Q: What is the target, and where does the binder sit on it?
The target sequence is: MIPLAQFCKQLSLDLGLEEPLKEETPGVFNLAVEEDMIIKISTVGEGVSFYAFLCECPKENVELFLTDIMDANLYGYITRNAVLGLSEDGNQLTLSHTIDYNIDYKTFNELLQDFYNVAIFWREQTLNNLNVNRQ
The starting minibinder is: NPYDKEIFYFRFRNKKTGDEKSGYIVLSGKGIQLFLYPTDTPIDDEDRRNAVKIYLDFIDYVKSLQ

Predicted starting complex, target first:
């Protein structure tokens, strides 16, 4: 089982956070990475899970948008093994990545950076598609 | 269990090629995620339309439970 509290303490130092990450509930930490994006970091079995709400789904061209999500998940090439999904009400784009085995801090930090990069990429792609459609 | 999930398996036949495709939807605290199984035959636009319809129908189903 990973020592998530210790990892999050070290992460707080490495990121230079003014306040250390706080344990919101047992085994759950929230990392704010943008004004409106939070990565939830949770223990899962021996390992860890990353989760983020990325943005609202588009209201138009929904079928094309869902096709892009399914293609990304099918081939894995742009998600680096993270999974795109929808909120239960279908209105929000989500990203998750579960590592079900024990990892060290170096690997944890690298996987978190990958998750952040994928999250930013898909949020920006989705928001940029909305802007293009509004021209 | 905070990571309880339900898995819903589906399949459909591509009406243009006759090929059968399959996949599953995961419903959990992480929302609704749809996956297609890899196949020996390509995933074409007809397959994508079938999968999108299943996704949309499932979203509507989940909304009806709430």
């Amino acid at each position: 089982m990973i020592p998530l509290a210790q990892f999050c303490k070290q992460l707080s130092l490495d990121l230079g956070l003014e306040e250390p990450l706080k344990e919101e509930t047992p085994g759950v930490f929230n990392l704010a990475v943008e004004e409106d994006m939070i990565i939830k970091i949770s223990t899962v079995g021996e390992g860890v899970s990353f989760y983020a709400f990325l943005c609202e789904c588009p209201k138009e061209n929904v079928e094309l948008f869902l096709t892009d999500i399914m293609d990304a998940n099918l081939y894995g090439y742009i998600t680096r093994n993270a999974v795109l999904g929808l909120s239960e009400d279908g209105n929000q784009l989500t990203l998750s990545h579960t590592i079900d085995y024990n990892i060290d801090y170096k690997t944890f930090n690298e996987l978190l950076q990958d998750f952040y990069n994928v999250a930013i990429f898909w949020r920006e792609q989705t928001l940029n598609n909305l802007n293009v459609n509004r021209q | 269990n905070p990571y309880d999930k339900e898995i819903f398996y589906f399949r459909f036949r591509n009406k243009k090629t006759g090929d059968e495709k399959s996949g599953y939807i995961v419903l959990s605290g992480k929302g609704i995620q749809l996956f297609l199984y890899p196949t020996d035959t390509p995933i074409d636009d007809e397959d994508r339309r079938n999968a999108v319809k299943i996704y949309l129908d499932f979203i509507d189903y989940v909304k009806s439970l709430q």

A: The target is the molecular chaperone Tir from Chlamydiia, possibly just one domain. The site spans a helical stretch including L66, M70 and L74, strand residues including Y51, V83 and L86, and a loop bearing E88 and D89. All structures and outcomes here are computed predictions, not laboratory measurements.

Q: Starting with changes in the binder's third strand, is the F35A variant a stronger binder than the starting design?

A: No, it is predicted to be weaker. F35 rests against target V83, and with alanine no reliable pose emerges. A methyl group is probably too short to cover that valine.

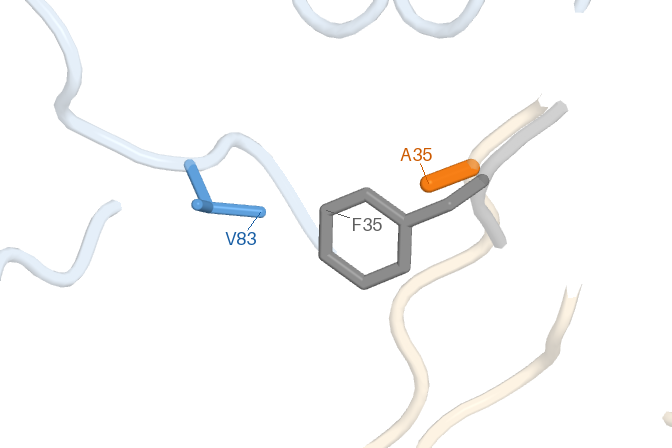
F35A beside target V83, with the old side chain gray, the new one orange and the target blue. Each close-up shows one of several predicted models, with close polar atoms joined by dashes; the text counts only contacts that most of the models share.

Q: How should F35H rank against the starting design?

A: Above it in predicted binding, making it the best design so far. Histidine keeps a flat ring against target V83. The contact is unchanged, so it does not explain the gain.

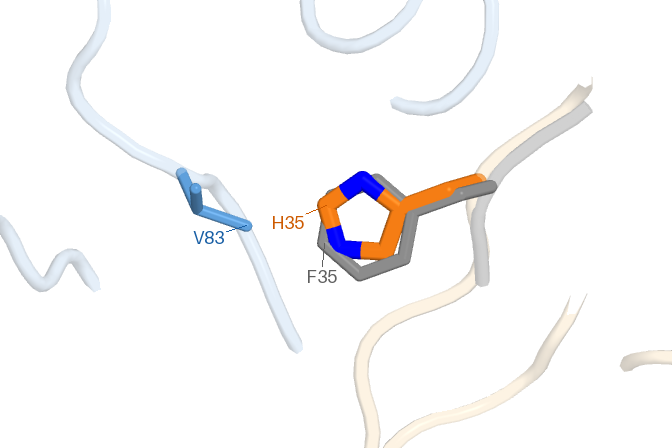
F35H beside target V83.

Q: Does binding go down after I59F, in the binder's helix?

A: Yes, predicted binding falls. Isoleucine touches target L86; phenylalanine also reaches E88 and G90, while binder K63 loses its packing against target D89. The ring may crowd that loop.

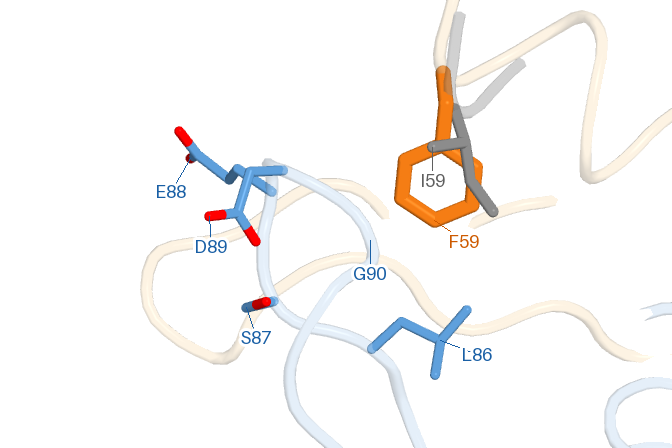
I59F with target L86 and the loop from S87 to G90.

Q: Is the variant with K30R and L36A stronger than the best design so far?

A: No, it is predicted to be far weaker, without a dependable pose. K30, in a loop, hydrogen-bonds to target S49 and T98, and strand residue L36 covers target L74. Arginine's broader tip or alanine's shortness could be responsible.

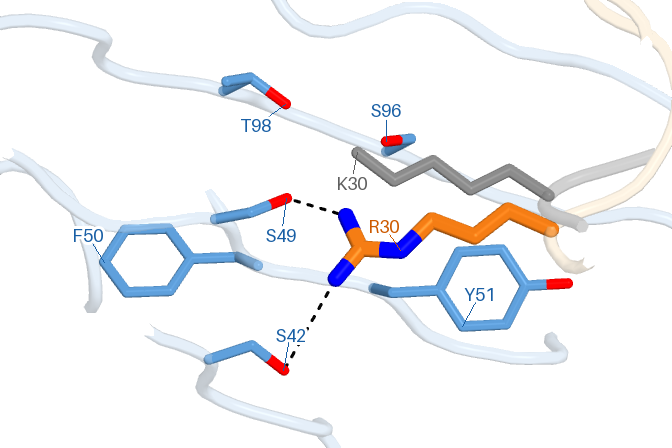
K30R near target S49, Y51, S96 and T98.

Q: Where does Y55A with I59T rank?

A: Far below the best design so far, and the prediction finds no convincing pose. Both helix residues lie against target L86, and Y55 also meets L66. Removing a ring and adding a hydroxyl probably weakens this hydrophobic cluster, though their effects cannot be separated.

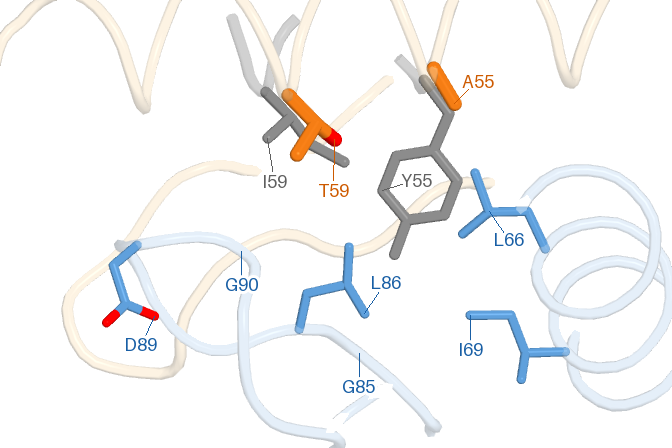
Y55A and I59T near target L66 and L86.

Q: Does V52L, also in the helix, reduce binding?

A: Yes, it is expected to. Leucine meets target E63, L66 and M70 just as valine does. Its extra length finds no new partner, which suggests a snug space.

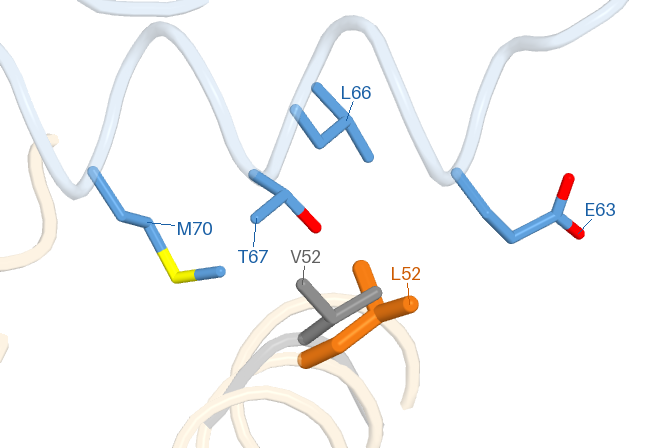
V52L among target E63, L66, T67 and M70.

Q: Is V52Q a stronger binder?

A: No, it is predicted to be much weaker, with no settled pose. Glutamine is longer than valine and polar, probably a poor match for the greasy target L66 and M70.

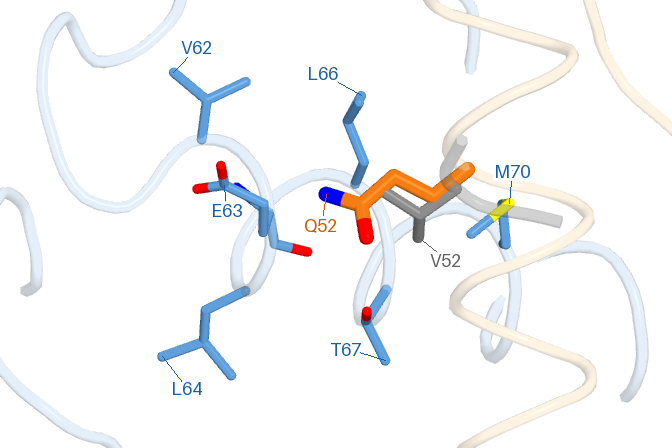
V52Q near target E63, L66, T67 and M70.

Q: How does A51L with I59F rank?

A: Far below the best design so far in the prediction, with no trustworthy pose. I59F alone costs less, so A51L seems to add to the damage. Helix residue A51 sits against target M70, where leucine may lack room.

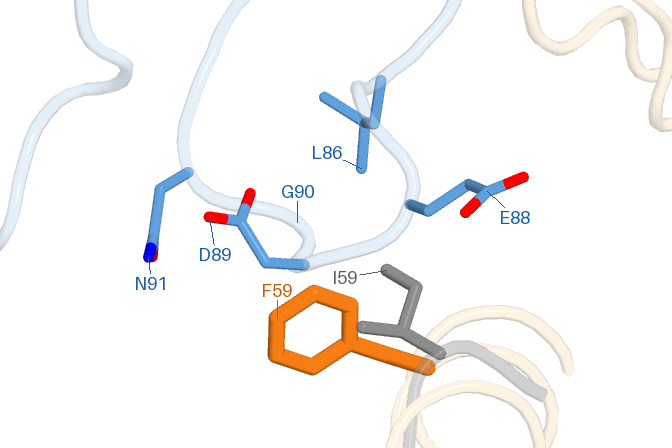
I59F near target L86, E88 and D89, with the variant laid onto the earlier design's pose.

Q: Does binding drop with Y3D and I59V?

A: No, predicted binding rises, and both changes carry forward. Loop position 3 has no lasting target contact with either residue. Valine only grazes target L86, D89 and G90, where isoleucine leans on L86. Less bulk may suit that loop, but neither change is tested alone.

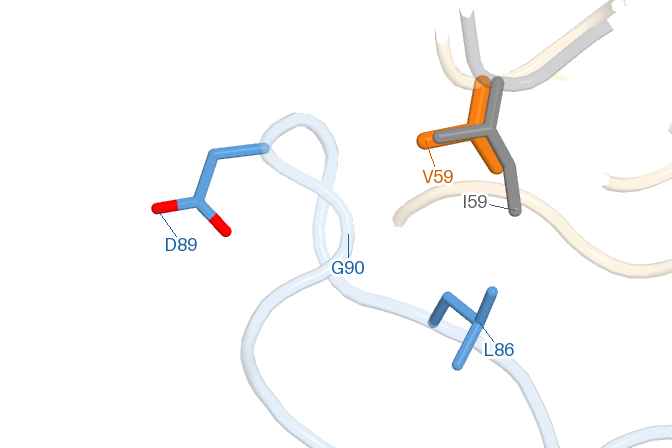
I59V near target L86, D89 and G90.

Q: Is P38N, in a binder loop, stronger than the best design so far?

A: No, it is predicted to be about equivalent, so proline stays. Asparagine lies against target L74, which proline only brushes, and binder V52 picks up target T67, without a clear benefit.

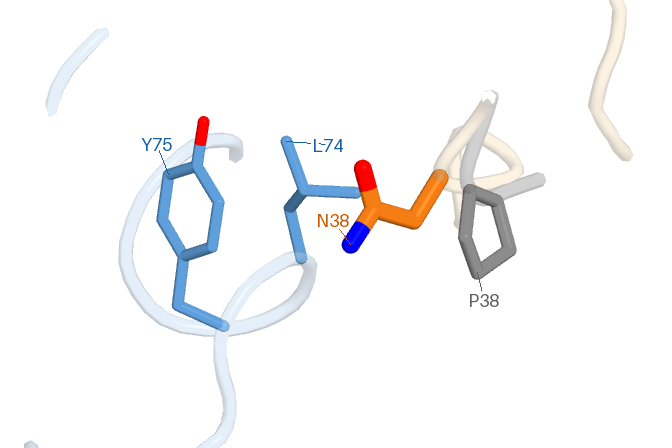
P38N beside target L74 and Y75.

Q: How should P38F rank?

A: Far below the best design so far, with no reliable predicted pose. Since proline and asparagine both fit beside target L74, the large ring may be too bulky there.

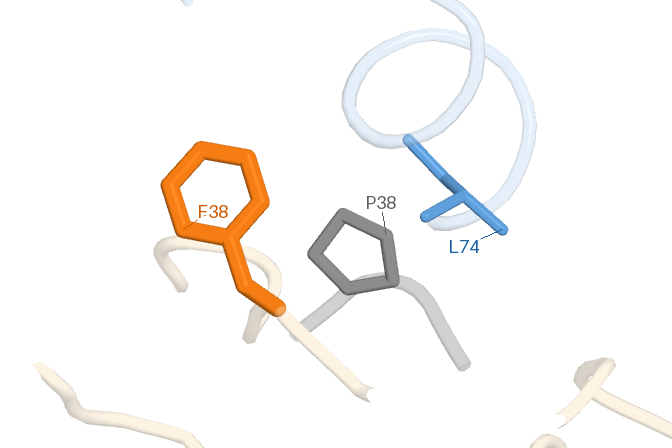
P38F beside target L74.

Q: Does Y37M, in the same loop, lower binding?

A: No, predicted binding stays roughly level, and tyrosine is retained. Either residue only skims target L74. Elsewhere, binder L36 and R48 gain contact with target M70 while V52 and Y55 lose it, so the shifts may cancel.

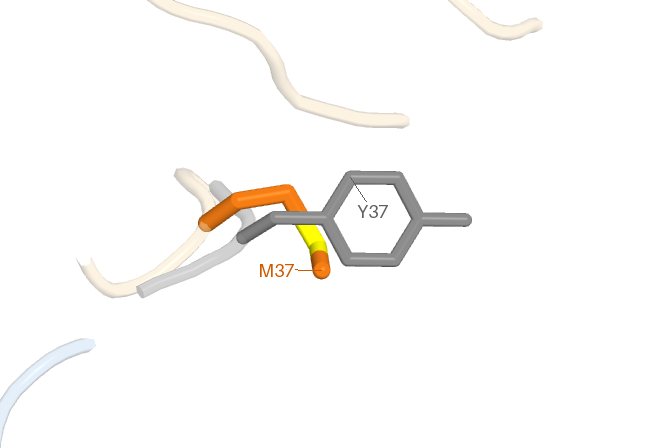
Y37M, with no target residue close enough to be drawn.

Q: Is K30F a stronger binder?

A: Yes, it is predicted to be stronger and becomes the best design so far. Lysine's hydrogen bonds to target S49 and T98 give way to a ring against Y51 and S96. Aromatic packing plausibly outweighs bonds that water can replace. Contacts also shift elsewhere, including a new backbone hydrogen bond from binder L34 to target N73.

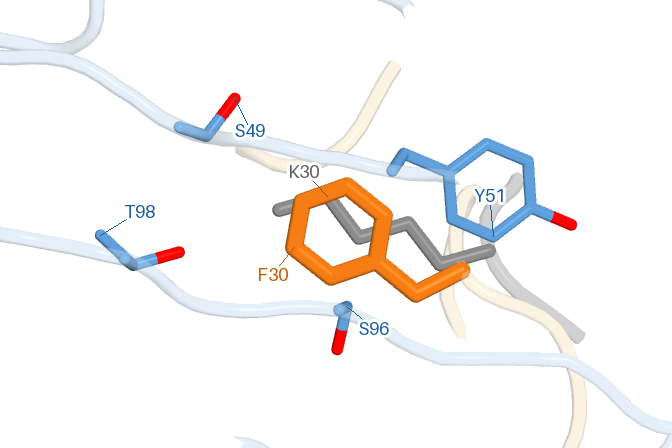
K30F among target S49, Y51, S96 and T98.

Q: Where does V52F rank?

A: Far below the best design so far in predicted binding. The ring keeps target E63 and L66 but trades T67 for target V62. Binder L36 and R48 lose target M70, despite a new salt bridge from binder R49 to target E63. As with leucine and glutamine, this space seems to resist anything larger than valine.

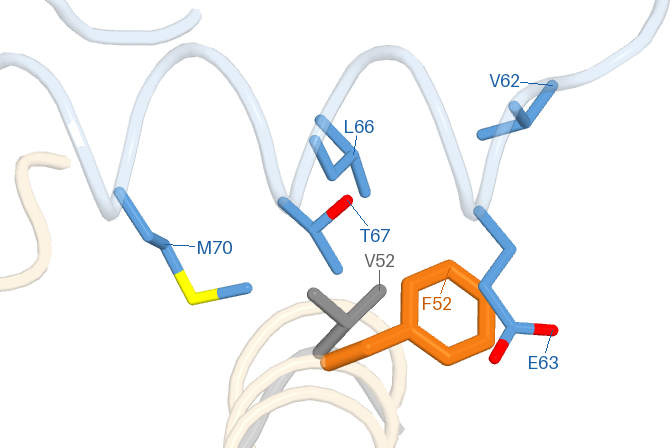
V52F among target V62, E63, L66, T67 and M70.

Q: Does binding go down with F30N and V59H?

A: Yes, sharply in the prediction, and no convincing pose remains. Asparagine removes the ring from target Y51, while histidine brings a polar ring where valine grazes target L86. Either could be the cause.

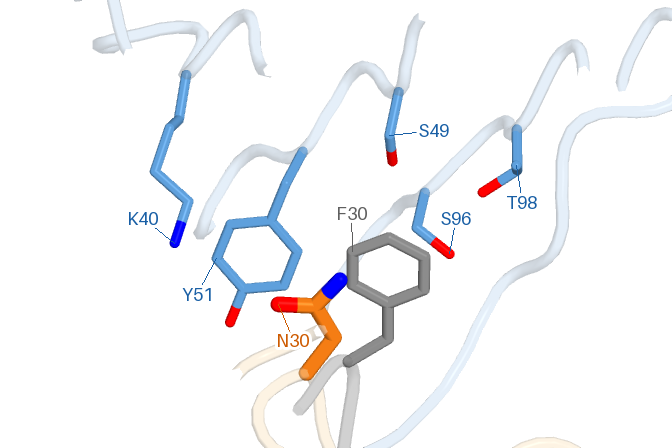
F30N near target S49, Y51, S96 and T98.

Q: Is L36M with Y37N stronger?

A: Yes, it is predicted to be stronger, and both changes are kept. At this stage L36 contacts target M70, whereas flexible methionine spans M70 and L74. Position 37 still only skims L74. The wider hydrophobic coverage may help, though the pair shares the credit.

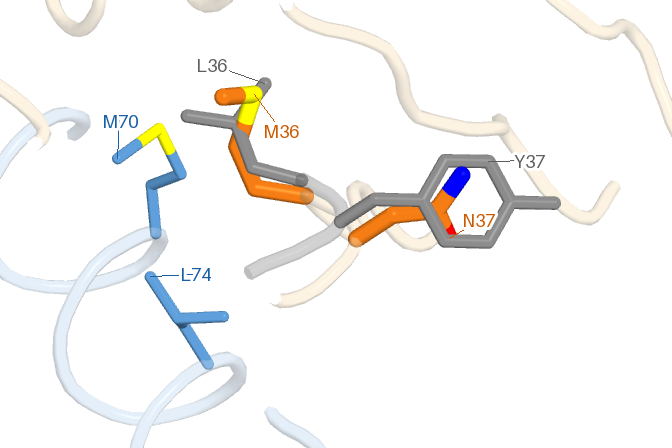
L36M and Y37N near target M70 and L74.

Q: How does F30Y with A51V rank?

A: Below the best design so far in predicted binding. Tyrosine adds a hydrogen bond to target S49, and valine presses on target M70, which alanine only brushes. However, binder L34 loses target M70, P38 loses target L74, and Y55 loses its hydrogen bond to the target L86 backbone. Either enlargement may nudge the binder out of place.

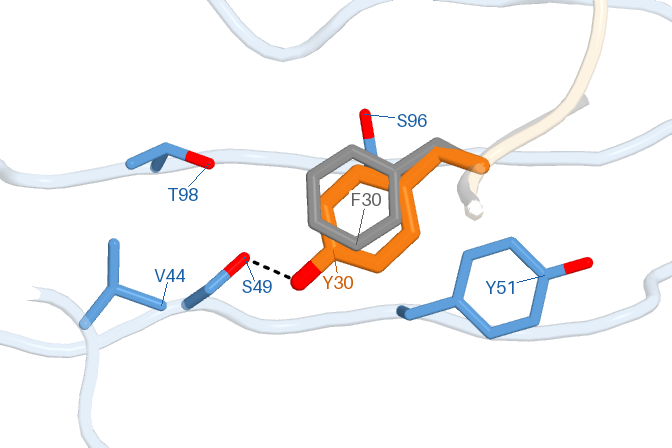
F30Y near target V44, S49, Y51, S96 and T98.

Q: Does binding fall with M36Y and K63R?

A: Yes, predicted binding falls steeply. Tyrosine keeps target L74 but loses M70. In the helix, arginine replaces lysine's packing against target D89 with a hydrogen bond to its backbone. Binder L34 also loses its bond to target N73. The rigid ring may fit poorly, but the changes are not tested separately.

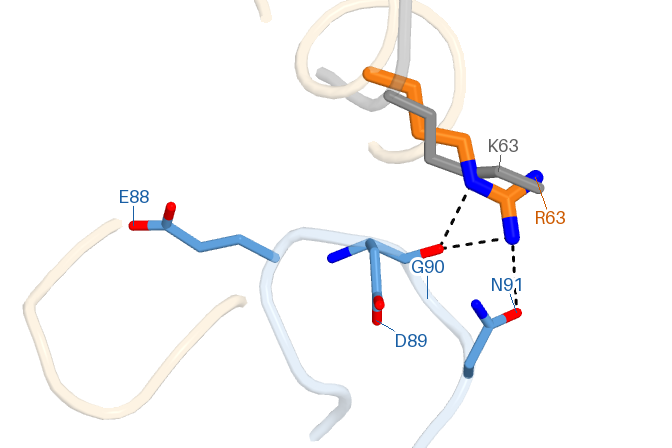
K63R beside target E88, D89, G90 and N91.

Q: Which design is best overall?

A: The one carrying Y3D, K30F, F35H, L36M, Y37N and I59V. It is predicted to bind far better than the start, with a confidently modelled interface.
Its sequence is: NPDDKEIFYFRFRNKKTGDEKSGYIVLSGFGIQLHMNPTDTPIDDEDRRNAVKIYLDFVDYVKSLQ

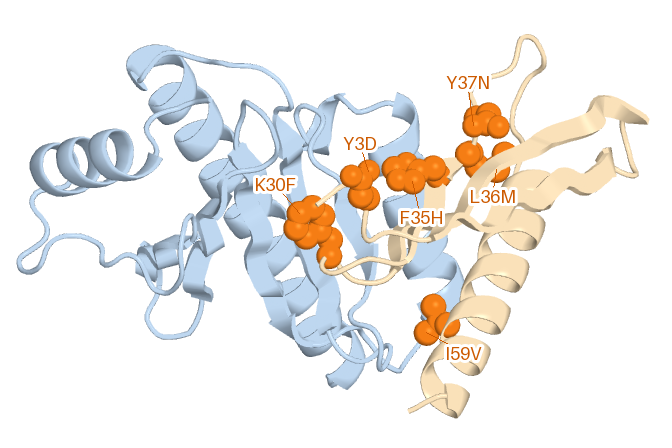
The final complex, with the target pale blue, the binder pale orange and the changed side chains as orange spheres.

Q: What does this target want from a binder?

A: The predictions favor a binder strand anchored by backbone hydrogen bonds, from I32 to target L86 and from L34 to target N73. Around it, they favor phenylalanine at 30 against target Y51, histidine at 35 against target V83 and, on paired evidence, methionine at 36 across target M70 and L74.

In the binder's helix, they favor valine at 52 against target L66. The best design also keeps Y55 against target L66 and L86, a salt bridge from R48 to target D71, and small hydrophobic residues at 51 and 59. Binder position 37 appears tolerant.

The predictions argue against alanine at 35, large rings at 38, 52 and 59, longer side chains at 52, and probably extra bulk at 51. Added contacts often bring no predicted gain, especially when neighboring ones are lost.